Biochemist: Which surface does this minibinder cover on its target, a carboxymuconolactone decarboxylase family protein from Alphaproteobacteria?

The target is: MGMPARRTQSEAFRVLANNPGVARVAYAQLTQLLENNKFDTRLRELMIMRIGWVTGSAYEWTNHWRVATTAGIPPEDILAVRDWRNSERLTQADKAILAATDECLAGKSISDAAWAEVAKHVTEPAQQVEFIIAMGNWMMFSLLFRNLRIPLAEGVFVWPPDGVASPAAER

The starting binder is: MKKKKMTEEERKDFEEVKEELFDIFEEAVKKNTSKEDIKDLAEMLNLALTNSFSEDLGYEEKKKAILKIIKEVKEKYGV

Modelled complex:
């Protein structure tokens, strides 16, 4: 058998593994978006953190805090996604991505104005496709994590860095 | 993520290993329908996927771990 999984990613994979066909396609997409990505790693992680915050997914926020810090993103920048409009730390590219992400989270297509700002920083069609697919991917994973109540690993500090849960978080 | 970078050749080889992993698991699940067997297969696949995304393992360690799991599934489930 093997040792129990220790990482939050392994709990999500444990659930996915009950359906190998779904696991295969989910894993292939994750590999493209995380390891072979054309869409910038910083922008992707800030987007994921915003999705986790707005949708109230403790699993997504907590797991991607680790991924983002491991990728070298300053903790202060990651935390800024909670109130990104008022941040002096986040770049114009960061804010363009987060603004477009918020429009999609509200159930809308990205407005022409928001898209124009995104296109200044995400200039190639391959990057733009990945940006949209990544957004949908982590909105989908937030649904999975929240609806199947996938637990975080024992002992993990939830809602890093300060333990403050998103207002959207379910009890 | 970054960390233990694979060369382009290693990345292509690792993709082939992952394809074999999924081929074997899909065949094993199709062939073995008991709830106990499916749960066991799911745990083995979970271990393989966890190793694939490990930040602590390089290419050779990941490949070795996955090939071991492939071999175990083939032997245990006749695929």
């Amino acid at each position: 058998m093997g040792m129990p999984a220790r990482r939050t990613q392994s709990e999500a994979f444990r659930v996915l593994a009950n359906n190998p066909g779904v696991a295969r396609v989910a894993y292939a997409q994750l590999t493209q978006l995380l390891e072979n990505n054309k869409f910038d790693t910083r922008l992707r992680e800030l987007m994921i953190m915003r999705i986790g915050w707005v949708t109230g997914s403790a699993y997504e926020w907590t797991n991607h805090w680790r991924v983002a810090t491991t990728a070298g993103i300053p903790p202060e920048d990651i935390l800024a996604v909670r109130d990104w409009r008022n941040s002096e730390r986040l770049t114009q590219a960061d804010k363009a991505i987060l603004a477009a992400t918020d429009e999609c989270l509200a159930g809308k297509s990205i407005s022409d104005a928001a898209w124009a700002e995104v296109a200044k920083h995400v200039t190639e069609p391959a990057q733009q496709v990945e940006f949209i697919i990544a957004m949908g991917n982590w909105m989908m994973f937030s649904l999975l994590f929240r609806n199947l109540r996938i637990p975080l690993a024992e002992g993990v500090f939830v809602w890093p860095p300060d333990g403050v849960a998103s207002p959207a978080a379910e009890r | 993520m970054k960390k233990k970078k694979m060369t382009e050749e290693e990345r292509k080889d690792f993709e082939e290993v992952k394809e074999e992993l999924f081929d074997i698991f899909e065949e094993a699940v199709k062939k073995n329908t008991s709830k106990e067997d499916i749960k066991d297969l799911a745990e083995m696949l979970n271990l393989a996927l966890t190793n694939s995304f490990s930040e602590d393992l390089g290419y050779e360690e990941k490949k070795k771990a996955i090939l071991k799991i492939i071999k175990e599934v083939k032997e245990k489930y006749g695929v």

Structural biologist: Two binder helices cover a mostly helical patch, including the target's Phe13, Ala17, Pro20, Arg24 and Tyr27. Every structure and outcome here is computed, not measured. Each trial mutates the parent, the best binder so far.

Biochemist: Binder Asp23 and Glu26 form salt bridges with target Arg24. So if I introduce Asp23Glu and Glu26Arg, does binding go down?

Structural biologist: Yes, predicted binding drops, and no reliable pose emerges. The new arginine may repel target Arg24, though neither mutation is isolated.

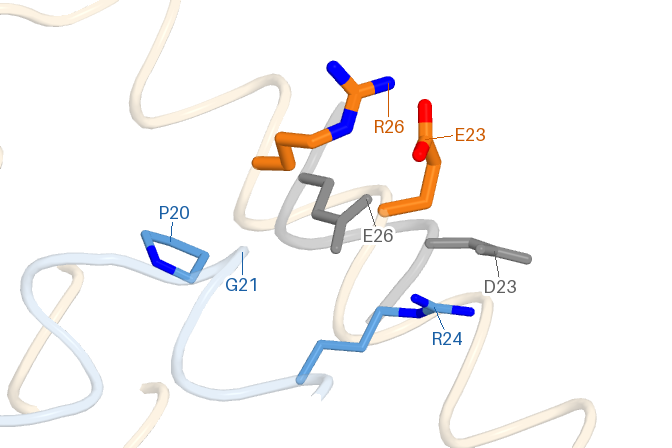
Asp23Glu and Glu26Arg near target Pro20 and Arg24, with old side chains gray, new ones orange and target residues blue. Only one of the repeated predictions is pictured each time, with dashes for its possible hydrogen bonds; the discussion ignores those that don't recur across predictions.

Biochemist: Binder Phe22 lies against target Ala23, Arg24 and Tyr27, Thr50 meets target Ser10, and Leu47 has no regular partner. Which way do Phe22Pro, Leu47Ile and Thr50Gly shift affinity?

Structural biologist: Downward, as modelled, with the pose uncertain. Proline and glycine may destabilize the helices.

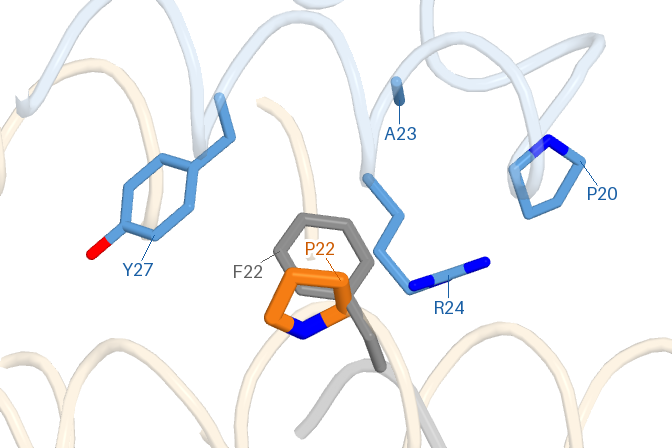
Phe22Pro near target Ala23, Arg24 and Tyr27.

Biochemist: Binder loop residue Glu55 pairs with target Arg66. Is binding better with Glu55Asp?

Structural biologist: No, it is predicted to be about the same, so the parent stays. Aspartate only grazes target Arg66, suggesting that bridge matters little.

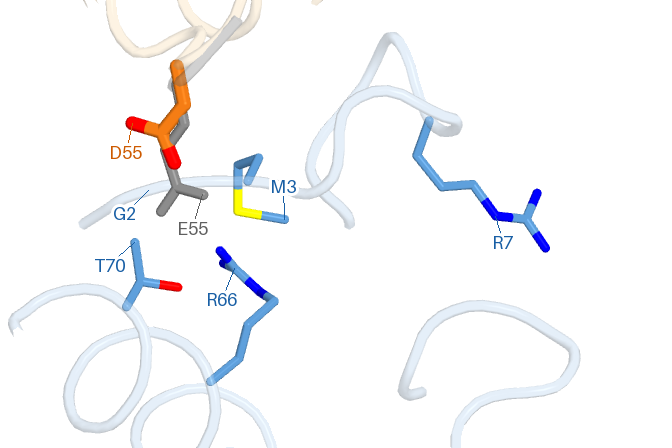
Glu55Asp near target Arg66 and Thr70.

Biochemist: Binder Ser52 hydrogen-bonds to target Tyr27, while Lys39 and Ser54 lack lasting contacts. Does the variant with Lys39Asp, Ser52Ala and Ser54Ala bind more tightly?

Structural biologist: Yes, it is predicted to, and it becomes the parent. No new residue consistently touches the target, but the binder repositions, and its Lys18 leaves target Tyr27. The contacts don't explain the gain.

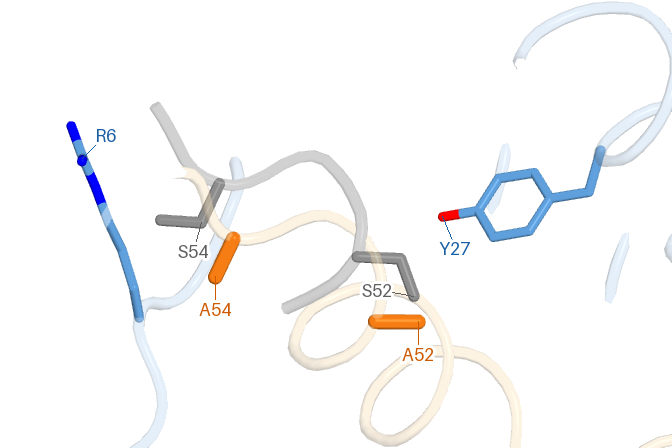
Ser52Ala and Ser54Ala with target Arg6 and Tyr27.

Biochemist: Binder Glu26 now has no stable partner. If I introduce Glu26Lys, does binding go down?

Structural biologist: Yes, computed binding drops, with no dependable placement. Both positive residues tried here accompany losses, consistent with repulsion from target Arg24.

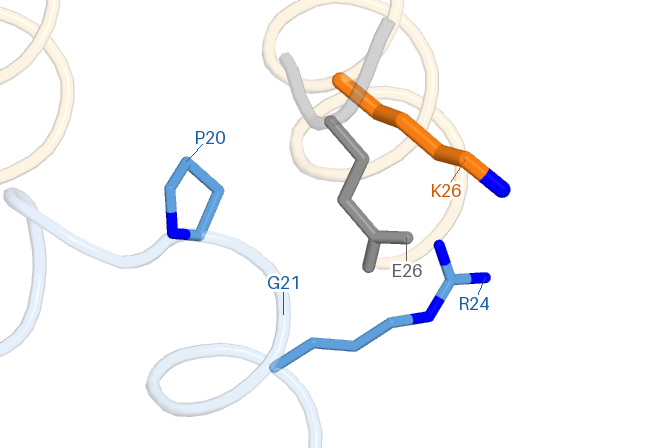
Glu26Lys near target Pro20 and Arg24.

Biochemist: Lys18, in the binder's first helix, is also disengaged. Predict how Lys18Met shifts affinity.

Structural biologist: Sharply upward in the prediction, giving a new parent. Methionine rests against target Tyr27, probably suiting the ring better than a charged lysine. The binder shifts, its Arg11 pairing with target Glu35 and its Asn46 and Leu49 meeting target Phe13.

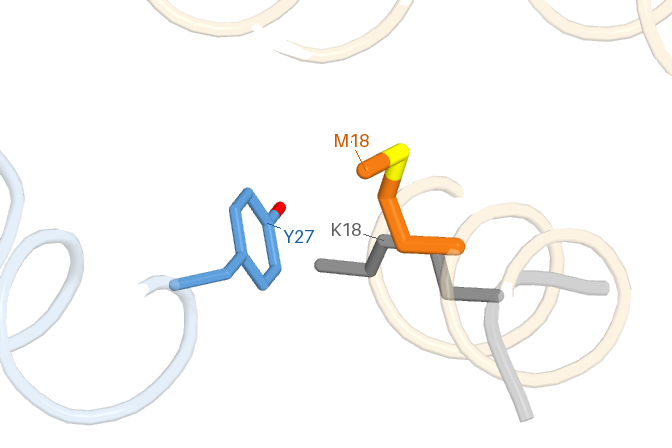
Lys18Met beside target Tyr27.

Biochemist: Ala52, in the binder's second helix, just brushes target Tyr27. Is binding better with Ala52Met?

Structural biologist: No, it is predicted to be far worse. Methionine reaches the ring, while binder Glu55 loses target Thr70. Its bulk may disturb how the helix sits.

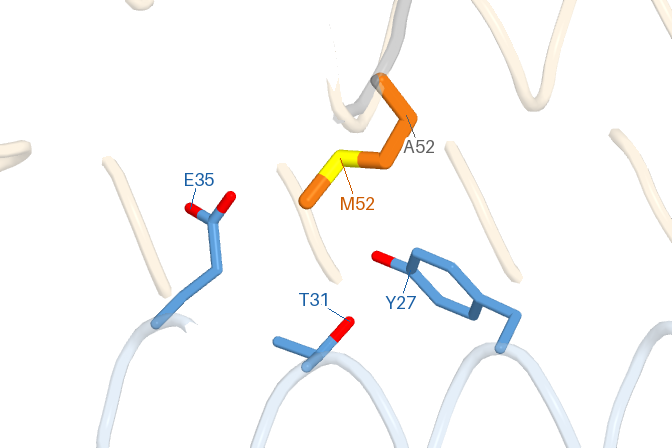
Ala52Met near target Tyr27, Thr31 and Glu35.

Biochemist: Binder Leu49 touches target Phe13 and Tyr27. Does Leu49Phe bind more tightly than the parent?

Structural biologist: No, modelled binding is weaker. Phenylalanine keeps both partners and adds target Ala23, but binder Leu45 loses target Pro20, and binder Asp56 its bridge to target Arg7. The larger ring may displace its neighbours.

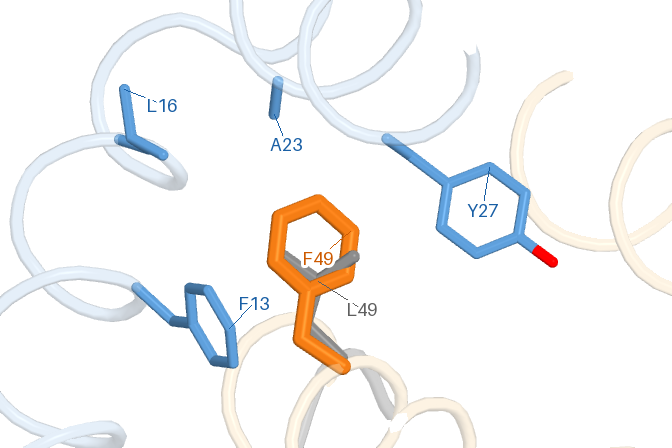
Leu49Phe among target Phe13, Ala23 and Tyr27.

Biochemist: Binder Ala42 sits against target Ala17. If I introduce Ala42Asp, does binding go down?

Structural biologist: Yes, predicted binding drops steeply. That contact persists, but binder Asp39 and Glu43 lose target Arg14. A carboxylate is probably costly to bury against a methyl group.

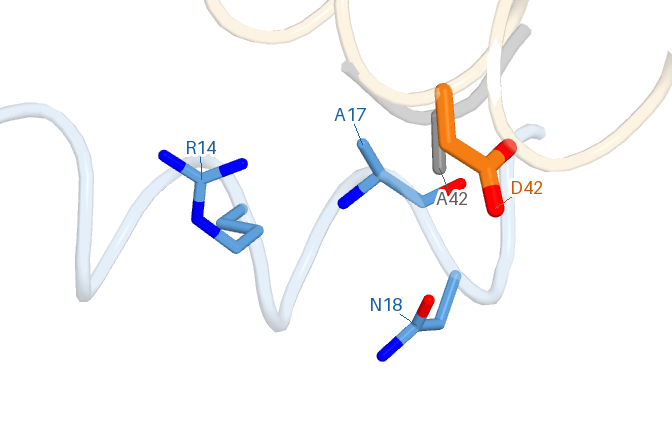
Ala42Asp near target Arg14, Ala17 and Asn18.

Biochemist: Binder Phe22 retains its original partners, Asn46 meets target Phe13 and Arg14, and Thr50 skims the target loop around Thr8. Which way do Phe22Ile, Asn46Phe and Thr50Ile shift affinity?

Structural biologist: Far downward, as computed, leaving no trustworthy pose. Losing one ring and crowding in another could both contribute.

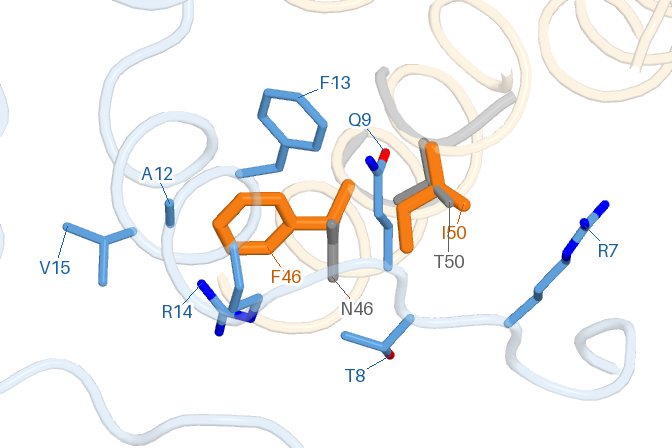
Asn46Phe and Thr50Ile, overlaid on the parent's pose, near target Thr8, Phe13 and Arg14.

Biochemist: Binder Val29 touches target Pro20, and Asn46 still meets target Phe13 and Arg14. Is binding better with Val29Ile and Asn46Gly?

Structural biologist: Yes, predicted binding is better, and both carry forward. Isoleucine keeps target Pro20, glycine makes only glancing contacts, and binder Thr50 gains a hydrogen bond to target Ser10's backbone. Glycine may allow a closer approach, or isoleucine may cover the proline better.

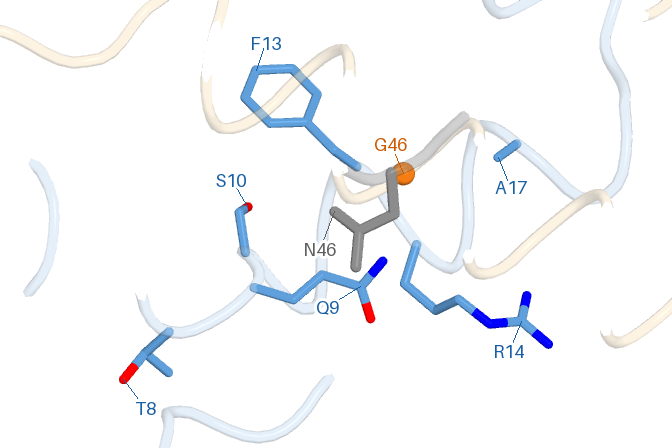
Asn46Gly near target Ser10, Phe13 and Arg14.

Biochemist: Binder Glu15 leans on target Tyr27 and hydrogen-bonds to it. Does Glu15Asp bind more tightly?

Structural biologist: No, modelled binding is essentially unchanged, so the parent stays. The shorter acid keeps the hydrogen bond, which may suffice.

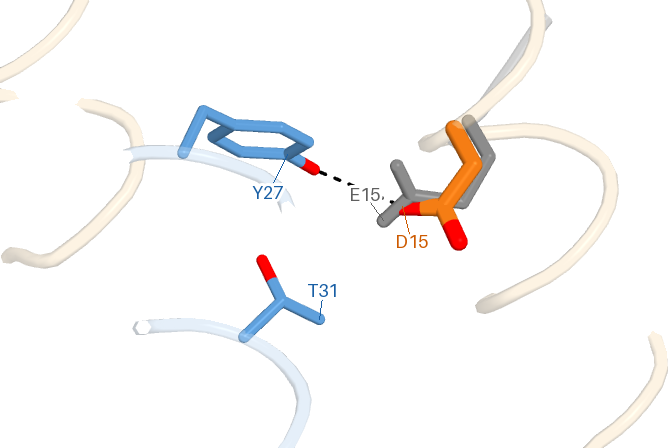
Glu15Asp near target Tyr27 and Thr31.

Biochemist: Binder Arg11 bridges to target Glu35. If I introduce Arg11Gln together with Glu15Asp, does binding go down?

Structural biologist: No, it holds steady in the prediction, and neither is kept. Glutamine touches target Thr31 instead, and aspartate still bonds to target Tyr27. The salt bridge seems dispensable.

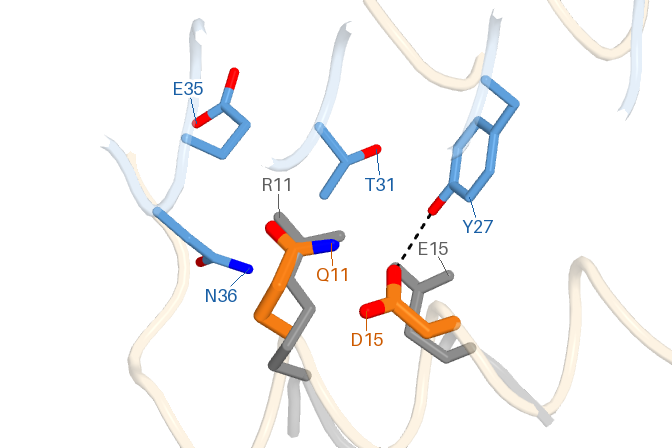
Arg11Gln and Glu15Asp near target Tyr27, Thr31 and Glu35.

Biochemist: Binder Met44 makes no persistent target contact. Predict how Met44Leu shifts affinity.

Structural biologist: In neither direction; expected affinity is about the same, and the parent stays. Leucine doesn't engage the target either, which probably explains it.

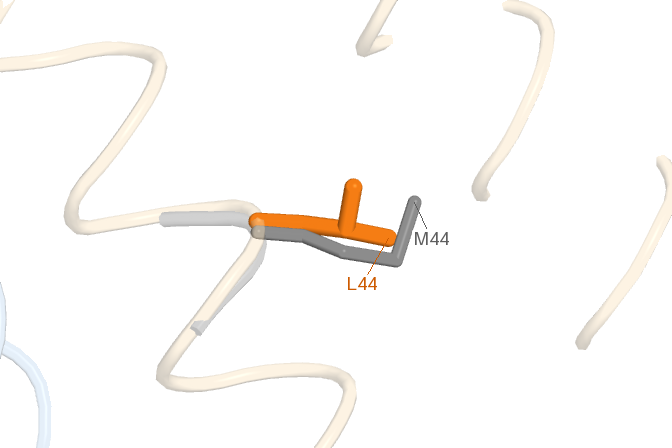
Met44Leu, with no target residue close enough to draw.

Biochemist: Binder Arg11 pairs with target Glu35, Phe14 grazes target Tyr27, and Thr50 bonds to target Ser10. Is binding better with Arg11Met, Phe14Tyr and Thr50Ile?

Structural biologist: No, it is predicted to be far worse. Methionine and tyrosine make only faint contacts, while isoleucine lies against target Phe13 and Arg14. Losing threonine's hydrogen-bonding hydroxyl is a plausible cause, but no trial isolates it.

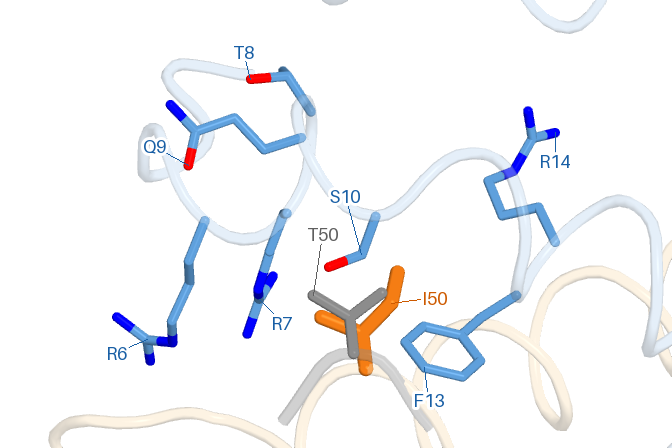
Thr50Ile near target Ser10, Phe13 and Arg14.

Biochemist: Which design is best overall?

Structural biologist: The one carrying Lys18Met, Val29Ile, Lys39Asp, Asn46Gly, Ser52Ala and Ser54Ala. Its interface is confidently modelled, and it is predicted to bind far better than the start.

Its sequence is: MKKKKMTEEERKDFEEVMEELFDIFEEAIKKNTSKEDIDDLAEMLGLALTNAFAEDLGYEEKKKAILKIIKEVKEKYGV

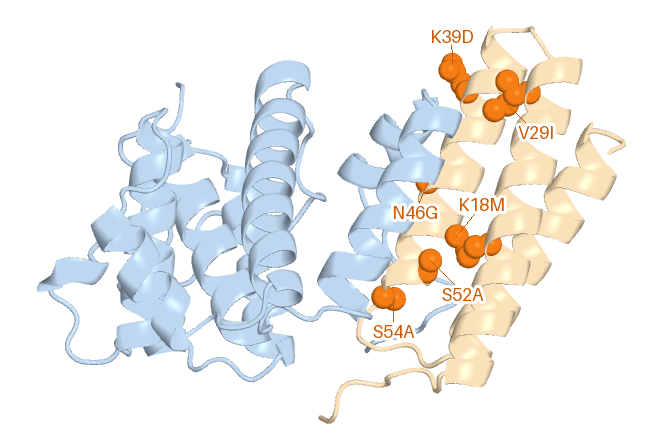
The final complex, target pale blue and binder pale orange, with side chains that differ from the start as orange spheres.

Biochemist: What does this target want from a binder?

Structural biologist: The predictions favor a hydrophobic core: binder Met18, Phe22, Leu49 and Phe53 around target Tyr27, the latter two also reaching target Phe13, and binder Ile29, Ala42 and Leu45 over target Ala17 and Pro20. Methionine at 18 is the clearest single gain. Around that core, the favored design has acids at 19, 23 and 26 facing target Arg24, small residues at 46 and 52, and Thr50 bonding to the target's backbone.

Binder positions 11, 15, 44 and 55 tolerate mild changes. The predictions argue against positive charge at 26, an acid at 42, and extra bulk at 49 or 52, even when it adds contacts. Replacing Phe22 or Thr50 also looks risky, though that evidence comes only from combined mutations.